Editing an antibody Fv against heat shock protein 15

The target was heat shock protein 15 from Pseudomonadota, a small RNA-binding protein.

Target sequence: MDEQRLDKWLWCTRFLKTRSLAHDTIKAGRVSVNGVTAKPAKTVSVGDEIVINQPPYQFIVQVLGIAAQRVSAPLARTLYAETAASLEARESLAETLRLGHSHEDRTAGKLSKRDRRAREAMKRDSWRESP

Starting Fv: VH: EVQLVESGGGLIQPGGSLRLSCVVSGFTISNYYMSWIRQAPGKGLEWVSVIFLSGNTYYADSVKGRFTISRDSSQNTLYLQMNSLRAEDTAVYYCARDSTDEAAWGQGTLVTVSS VL: DIQMTQSPSPLSASVGDRVTITCQASQDIDDNLNWYQQKPGKAPKLLIHDASSLQAGVPSRFSGSGSGTDFTFTISSLQPEDIATYYCQQVDDKRRTFGGGTKVEIK

Here is the predicted structure of the unmutated complex.
Amino acid sequence: MDEQRLDKWLWCTRFLKTRSLAHDTIKAGRVSVNGVTAKPAKTVSVGDEIVINQPPYQFIVQVLGIAAQRVSAPLARTLYAETAASLEARESLAETLRLGHSHEDRTAGKLSKRDRRAREAMKRDSWRESP
Amino acid sequence: EVQLVESGGGLIQPGGSLRLSCVVSGFTISNYYMSWIRQAPGKGLEWVSVIFLSGNTYYADSVKGRFTISRDSSQNTLYLQMNSLRAEDTAVYYCARDSTDEAAWGQGTLVTVSS
Amino acid sequence: DIQMTQSPSPLSASVGDRVTITCQASQDIDDNLNWYQQKPGKAPKLLIHDASSLQAGVPSRFSGSGSGTDFTFTISSLQPEDIATYYCQQVDDKRRTFGGGTKVEIK
């Protein structure tokens, strides 16, 4: 299998729980392939780089394989490789959220992040959390 | 403020080598796709190479095997190692942040390959 | 490589004219197309991304349209400061190829 639709790939690899949610996530502009915001009909192949924004986290992964159907979590992890930078950023964010964010800080941050996400979604260029 | 500053261009004989540098500021280089684009005197823009977020690299056929793009995140610097230079490699070389709505370019550095 | 064929080149027009530049891709690239402006001695400047989305600060007289293989860039009323060479660029493929450019001149 040389190519697969992006919405199916995201579902097969367990990034999204359903194909419909994968489709909607792509349509909302939260997924890019090789640096370009994707549409649901976009296909992917081995070697492609995918950025997936699932706030508050971002995943940067390389496609290693394609499965014909949704697979177990261990098998799904063999189908992609997350970049070291992506993993570090997610772990750093998780540590920051654990260490000191109050409800009040999170509420203020939510307003700021919501505003930034709206601007980023309109731009649709590169999917990452702003530093 | 986003800035990209190329250096390392100059006059070189065919068969020679040069290394171009692009020091960036205002962003972390490894968070963006980074490219080299060149423009021969009086000609159009030609994409040369890109480095992906993963570090994977891709090249135009005209330079593949001779040029190597790389980055050093600790120095916030992009490189282009150019080997086996030919007269047709004569161009202004631009360093660019390869981002659709956040694209940014340096002012370029001239490479002249001539006997 | 995805080849990008740009026309016309060159183009002469009067101030106030509607200017239209076309770009044709050798294969379907969806809307994954940028338009750049380059003035002499300067680096290119991104005007339009995703075929039709204007960059912040770009005057509204600039517009873009199209998807698939056929794309159009328009200046609704040419101004003297719009003298430049314009390039399309596909970004659908890893190899981000450019069109040949269209030099816009004032008659």
């Amino acid at each position: 299998m040389d190519e697969q639709r992006l919405d199916k790939w995201l579902w097969c690899t367990r990034f999204l729980k359903t194909r419909s949610l994968a489709h909607d996530t792509i349509k909302a502009g939260r997924v890019s392939v090789n640096g370009v915001t994707a549409k649901p009909a976009k296909t992917v192949s081995v070697g492609d780089e995918i950025v997936i924004n699932q706030p508050p986290y971002q995943f940067i992964v390389q496609v290693l394989g394609i499965a014909a159907q949704r697979v177990s979590a261990p098998l799904a992890r063999t189908l992609y490789a997350e970049t070291a930078a992506s993993l570090e950023a997610r772990e750093s964010l998780a540590e920051t959220l654990r260490l000191g964010h109050s409800h009040e800080d999170r509420t203020a941050g939510k307003l700021s992040k919501r505003d930034r996400r709206a601007r980023e979604a309109m731009k649709r260029d590169s999917w990452r959390e702003s530093p | 403020e986003v800035q990209l500053v190329e250096s390392g261009g100059g006059l070189i004989q065919p068969g020679g080598s040069l290394r171009l540098s692009c020091v960036v500021s205002g962003f972390t280089i490894s968070n963006y796709y980074m490219s080299w684009i060149r423009q021969a005197p009086g000609k159009g823009l030609e994409w040369v190479s890109v480095i992906f977020l993963s570090g994977n690299t891709y090249y135009a056929d005209s330079v593949k095997g001779r040029f190597t793009i790389s980055r050093d995140s600790s120095q916030n610097t992009l490189y282009l190692q150019m080997n086996s230079l030919r007269a047709e490699d004569t161009a202004v070389y631009y360093c660019a942040r390869d981002s659709t709505d956040e694209a940014a370019w340096g002012q370029g550095t001239l490479v002249t390959v001539s006997s | 490589d995805i080849q990008m064929t740009q026309s016309p080149s060159p183009l002469s027009a009067s101030v106030g004219d509607r200017v239209t530049i076309t770009c044709q891709a050798s294969q379907d690239i969806d809307d994954n197309l940028n338009w750049y402006q380059q003035k002499p001695g300067k680096a290119p400047k991104l005007l339009i991304h995703d075929a039709s989305s204007l960059q912040a600060g770009v005057p509204s007289r600039f517009s873009g349209s199209g998807s698939g293989t056929d794309f159009t860039f328009t200046i609704s009323s040419l101004q003297p400061e719009d003298i430049a060479t314009y390039y399309c660029q596909q970004v659908d493929d890893k190899r981000r190829t450019f069109g040949g450019g269209t030099k816009v001149e004032i008659k």

The site centred on the target's Asn34–Gly35–Val36 loop and Glu49 on a nearby strand, with Ile60 and the charged Lys39, Lys42, Asp48, Asp125 and Arg128 around them. Binder residues are labelled VH or VL and numbered sequentially along each chain. All structures and outcomes were computed rather than measured, so each change in binding reflects how a model rated the predicted interface.

1. VH Y32I scored about level with the starting design, which remained the running best. In CDR-H1, VH Tyr32 had hydrogen-bonded to target Arg128. Isoleucine, lacking a hydroxyl, found no lasting partner, and the pose shifted. That bond therefore seemed dispensable.

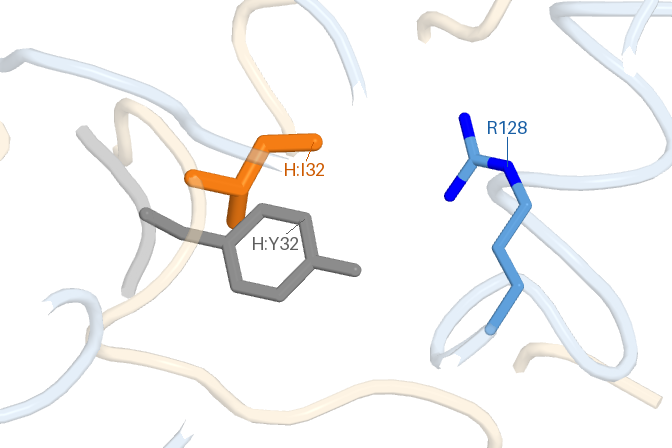
VH Y32I near target Arg128, with the old side chain gray, the new one orange and the target residue blue. Dashes in these pictures mark polar contacts in a single prediction; the text counts only contacts that most of the models share.

2. VH E102F was predicted to strengthen binding and became the running best. VH Glu102, in CDR-H3, had sat close to another negative charge, target Asp125. Phenylalanine made no stable contact, but the pose moved and VH Asn31 came to rest against target Glu129. Relief of charge repulsion was a plausible source of the gain.

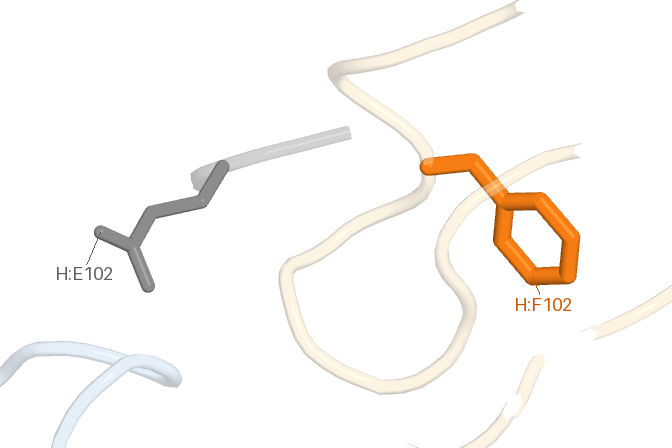
VH E102F, with the old binder laid onto the new pose and no target residue near enough to draw.

3. VH Y32G/L53I/D101V ranked far lower than the running best. In CDR-H2, VH Leu53 had made a backbone hydrogen bond with target Glu49 and leaned on Ile60, whereas isoleucine only grazed them. VH positions 32 and 101 had no steady partner before or after. Branching nearer the backbone may have spoiled the fit at position 53, although the other edits could have altered loop shape.

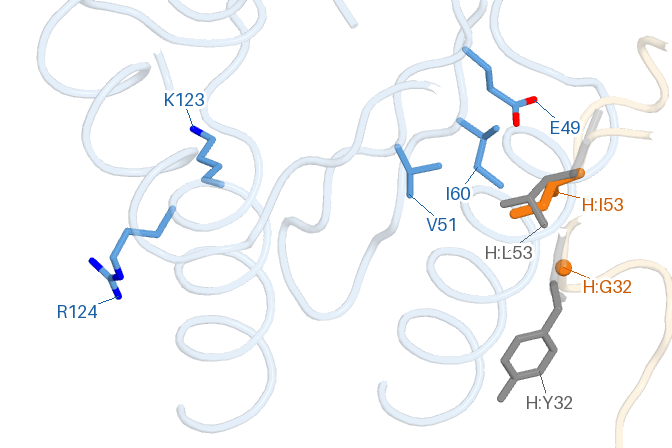
VH L53I and Y32G with target Glu49, Val51, Ile60, Lys123 and Arg124.

4. VL R96G was expected to be a much weaker binder and was dropped. From CDR-L3, VL Arg96 had hydrogen-bonded to the backbone of target Asn34. With glycine, which has no side chain to span that gap, the Fv could not be placed reliably. This single edit suggested that the arginine helped anchor the complex.

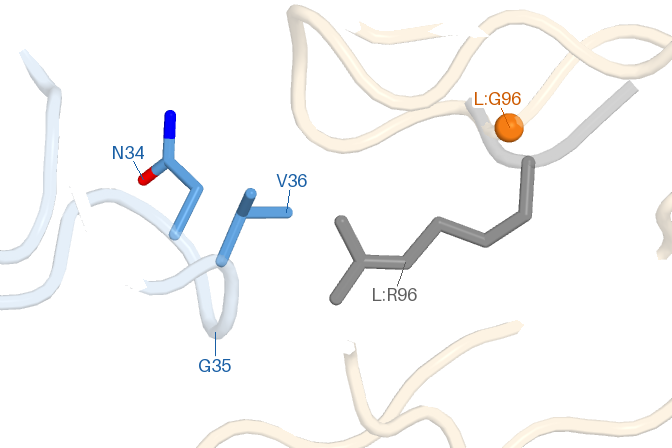
VL R96G beside target Asn34, Gly35 and Val36.

5. VH Y32D/Y33T with VL D50E scored far below the running best. In CDR-H1, VH Tyr33 had covered target Asn34, Gly35 and Glu49, hydrogen-bonding to Glu49 and the Gly35 backbone. The smaller threonine merely brushed Gly35, and VH Asp32 found no partner. In the shifted pose, VL Glu50 in CDR-L2 gained a salt bridge to target Lys39, while VH Asn31 lost its packing with Glu129. Losing the ring at position 33 probably outweighed the new ion pair.

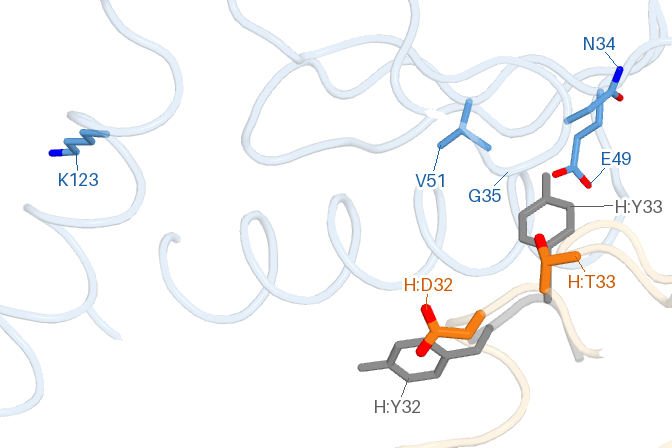
VH Y33T and Y32D with target Asn34, Gly35, Glu49, Val51 and Lys123.

6. VH Y32H/F52A with VL S53Y was predicted to weaken binding greatly. The ring of VH Phe52, in CDR-H2, had lain against target Asn34 and Glu49; alanine scarcely reached Glu49, and the pose changed. Neither other position engaged the target before or after, so lost aromatic packing was the likeliest cause, though it was not tested alone.

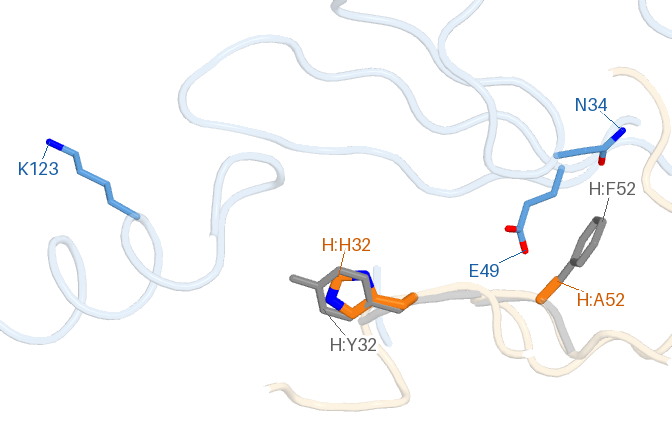
VH F52A and Y32H with target Asn34, Glu49 and Lys123.

7. VH S30G left predicted binding essentially unchanged and was not kept. Neither serine nor glycine at this CDR-H1 position held on to the target. VH Asn31 stopped packing against target Glu129, which suggested that this contact was worth little.

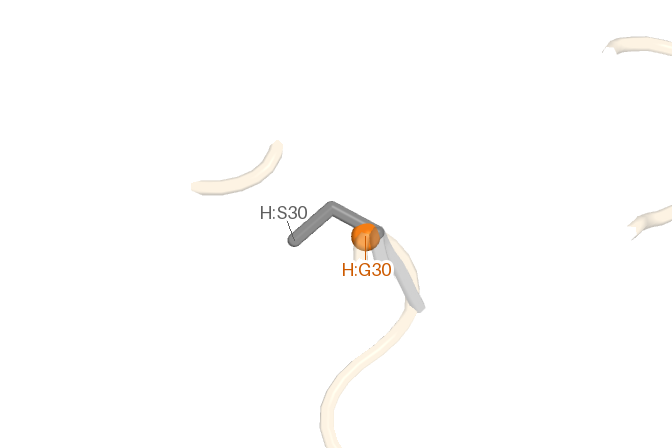
VH S30G, with no target residue close enough to show.

8. VH N31W/Y33L with VL R96K was far inferior by the score. VH Asn31 had packed against and hydrogen-bonded to target Glu129, but tryptophan only skimmed Ala121. VH Leu33 still covered target Asn34 and Gly35, yet lost tyrosine's hydrogen bonds and its contact with Glu49. VL Lys96 preserved the bond to the Asn34 backbone, making the VH edits the likelier culprits. New contacts in the shifted pose, from VH Leu53 to target Glu49 and VH Thr100 to target Thr37, did not compensate.

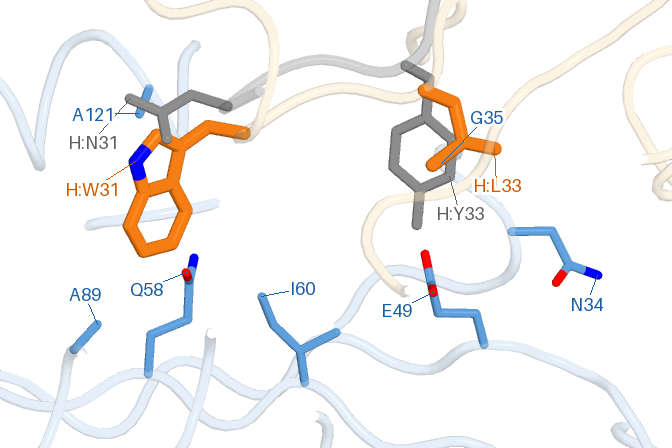
VH Y33L and N31W with target residues including Asn34, Gly35, Glu49 and Ala121.

9. VL S53Q ranked alongside the running best and was set aside. Neither side chain at this CDR-L2 position made a persistent contact. The pose moved, and the packing between VH Asn31 and target Glu129 again disappeared without evident cost.

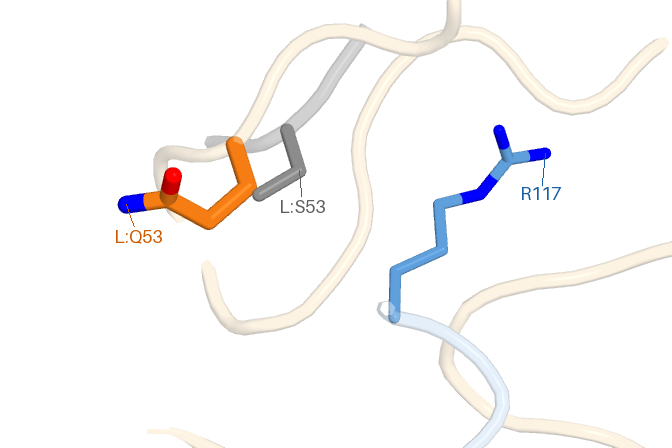
VL S53Q near target Arg117.

10. VH Y32K/S54T/S99I scored below the running best. In CDR-H2, VH Thr54 retained serine's hydrogen bonds to target Glu49 and added packing against Glu49 and Thr83. In CDR-H3, VH Ile99 pressed on target Gly35, which serine had hardly reached, while VH Lys32 stayed unengaged. As the pose shifted, VH Leu53 packed against target Glu49 and VH Tyr58 bonded to the Gly47 backbone, but VH Asn31 lost its Glu129 packing. These mostly richer contacts did not explain the decline.

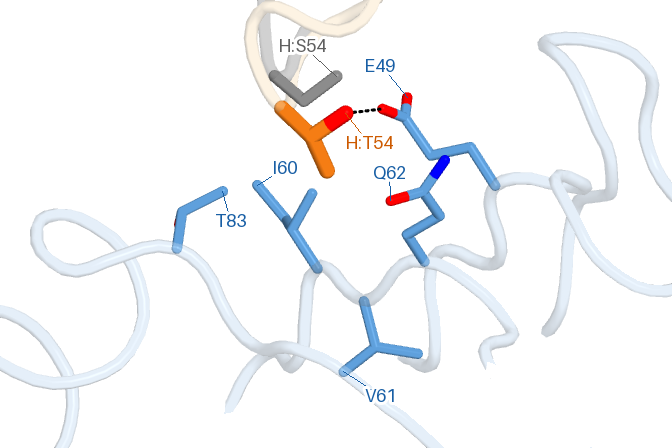
VH S54T with target Glu49, Ile60, Val61, Gln62 and Thr83.

11. VL D31T was expected to be a stronger binder, and the edit joined VH E102F in the running best. In CDR-L1, VL Asp31 had formed a salt bridge with target Lys39, and threonine replaced it with a hydrogen bond. VH Asn31 also lost its packing with target Glu129. Exposed salt bridges often contribute little, and a neutral group may have been better suited beside the acidic VL Asp30.

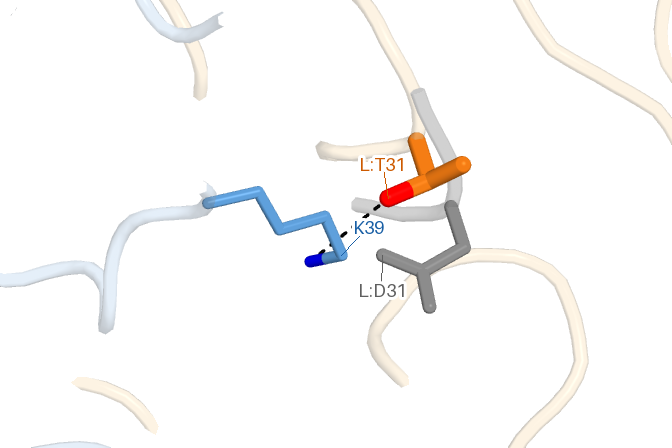
VL D31T beside target Lys39.

12. VH S99Y ranked lower than the new running best. Like serine, tyrosine made only glancing contact with target Gly35, while VL Lys94 gained packing against Asn34. The contacts offered no clear cause. Since the variant carrying isoleucine here had also declined, this CDR-H3 position may have preferred a small residue.

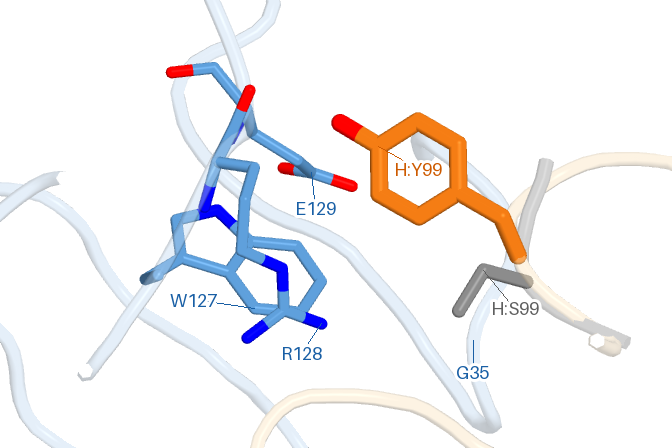
VH S99Y with target Gly35, Trp127, Arg128 and Glu129, the old binder overlaid on the new pose.

13. VH D98I/D101S with VL R95I scored above the running best and replaced it. None of these CDR-H3 and CDR-L3 positions touched the target steadily, before or after. Nearby, however, VH Thr100 gained hydrogen bonds to the side chain and backbone of target Thr37, while VL Thr31 lost its bond to Lys39. The benefit was probably indirect, through loop shape or charge, and could not be assigned to one edit.

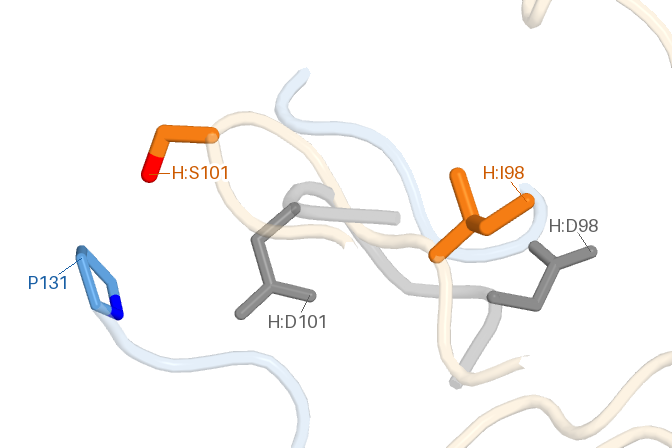
VH D101S and D98I with target Pro131, the old binder overlaid on the new pose.

14. VH N31E/F52K with VL V91Y was predicted to weaken binding sharply. VH Asn31 had by then been packing against and hydrogen-bonding to target Arg128, VH Phe52 had covered Asn34 and Glu49, and VL Val91 in CDR-L3 had rested on Val36. The variant gave no trustworthy pose, so its contacts could not be read. Loss of the phenyl ring or crowding at Val36 were possible causes.

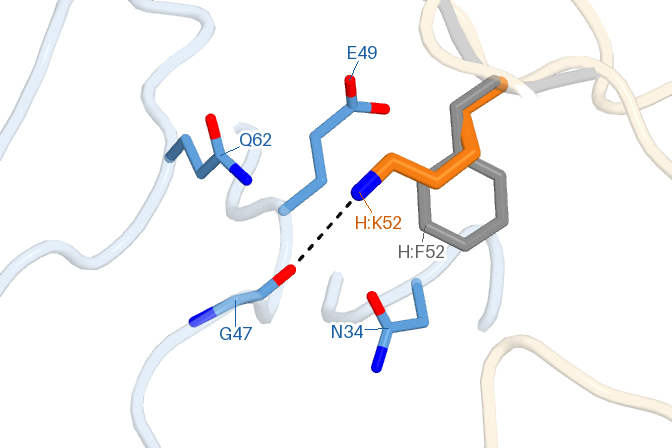
VH F52K with target Asn34, Gly47, Glu49 and Gln62.

15. VL K94R was about equal by the score and was not carried forward. In CDR-L3, VL Lys94 had packed against target Asp48 and formed a salt bridge with it. Arginine did likewise, adding packing against Gly47 and hydrogen bonds to Ser45 and the Val46 backbone. Either positive side chain seemed sufficient.

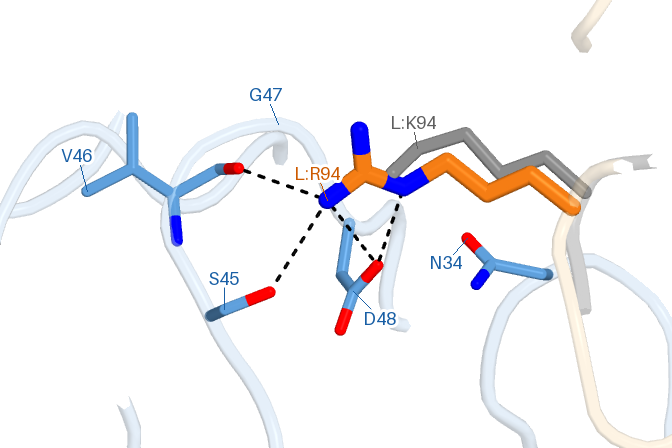
VL K94R with target Asn34, Ser45, Val46, Gly47 and Asp48.

16. VH N31D ranked about the same as the running best, which stayed in place. The asparagine's hydrogen bond and packing with target Arg128 gave way to a backbone hydrogen bond, and VH Thr100 gained a bond to target Glu129. The added negative charge produced no salt bridge, and the exchange appeared roughly even.

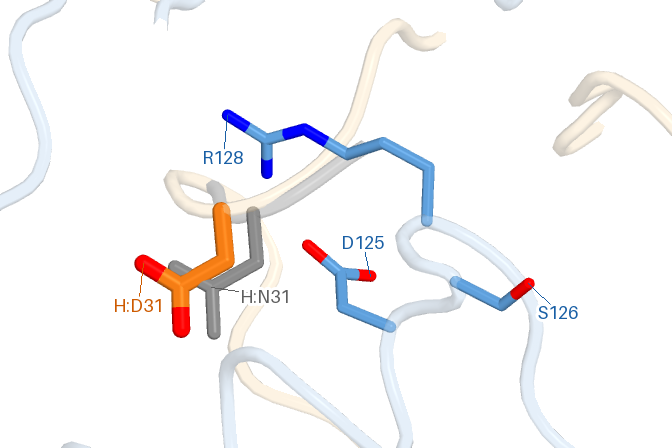
VH N31D with target Asp125, Ser126 and Arg128.

The best design overall was variant 13, carrying VH D98I/D101S/E102F and VL D31T/R95I. It ranked far higher than the start, and its interface was predicted with confidence.

Final Fv: VH: EVQLVESGGGLIQPGGSLRLSCVVSGFTISNYYMSWIRQAPGKGLEWVSVIFLSGNTYYADSVKGRFTISRDSSQNTLYLQMNSLRAEDTAVYYCARISTSFAAWGQGTLVTVSS VL: DIQMTQSPSPLSASVGDRVTITCQASQDIDTNLNWYQQKPGKAPKLLIHDASSLQAGVPSRFSGSGSGTDFTFTISSLQPEDIATYYCQQVDDKIRTFGGGTKVEIK

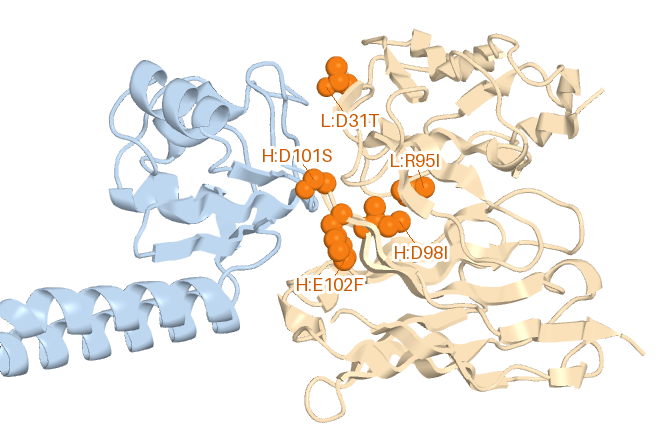
The final complex, with the target pale blue, the binder pale orange and side chains that differ from the start as orange spheres.

The predictions favored aromatic side chains over target Asn34 and Glu49: a tyrosine at VH 33 that both packed and hydrogen-bonded, and a phenylalanine at VH 52. Beside them, VH Leu53 and Ser54 bonded to Glu49, with the leucine also resting on Ile60. These preferences were inferred from combined edits, whereas a single edit supported the need for a side chain at VL 96, where arginine reached the Asn34 backbone.

Around that core, the final model paired VL Asp50 with target Lys39, VL Asp92 with Lys42, and VL Lys94, for which arginine served equally, with Asp48. VL Val91 supplied a nonpolar surface for target Val36, and VH Thr100 a hydrogen-bonding partner for Thr37. Every predicted gain came from replacing charged residues outside the core with neutral ones. The predictions argued against stripping the central rings, glycine at VL 96, bulk at VH 99 and an acid near target Asp125, and they did not reward extra contacts for their own sake.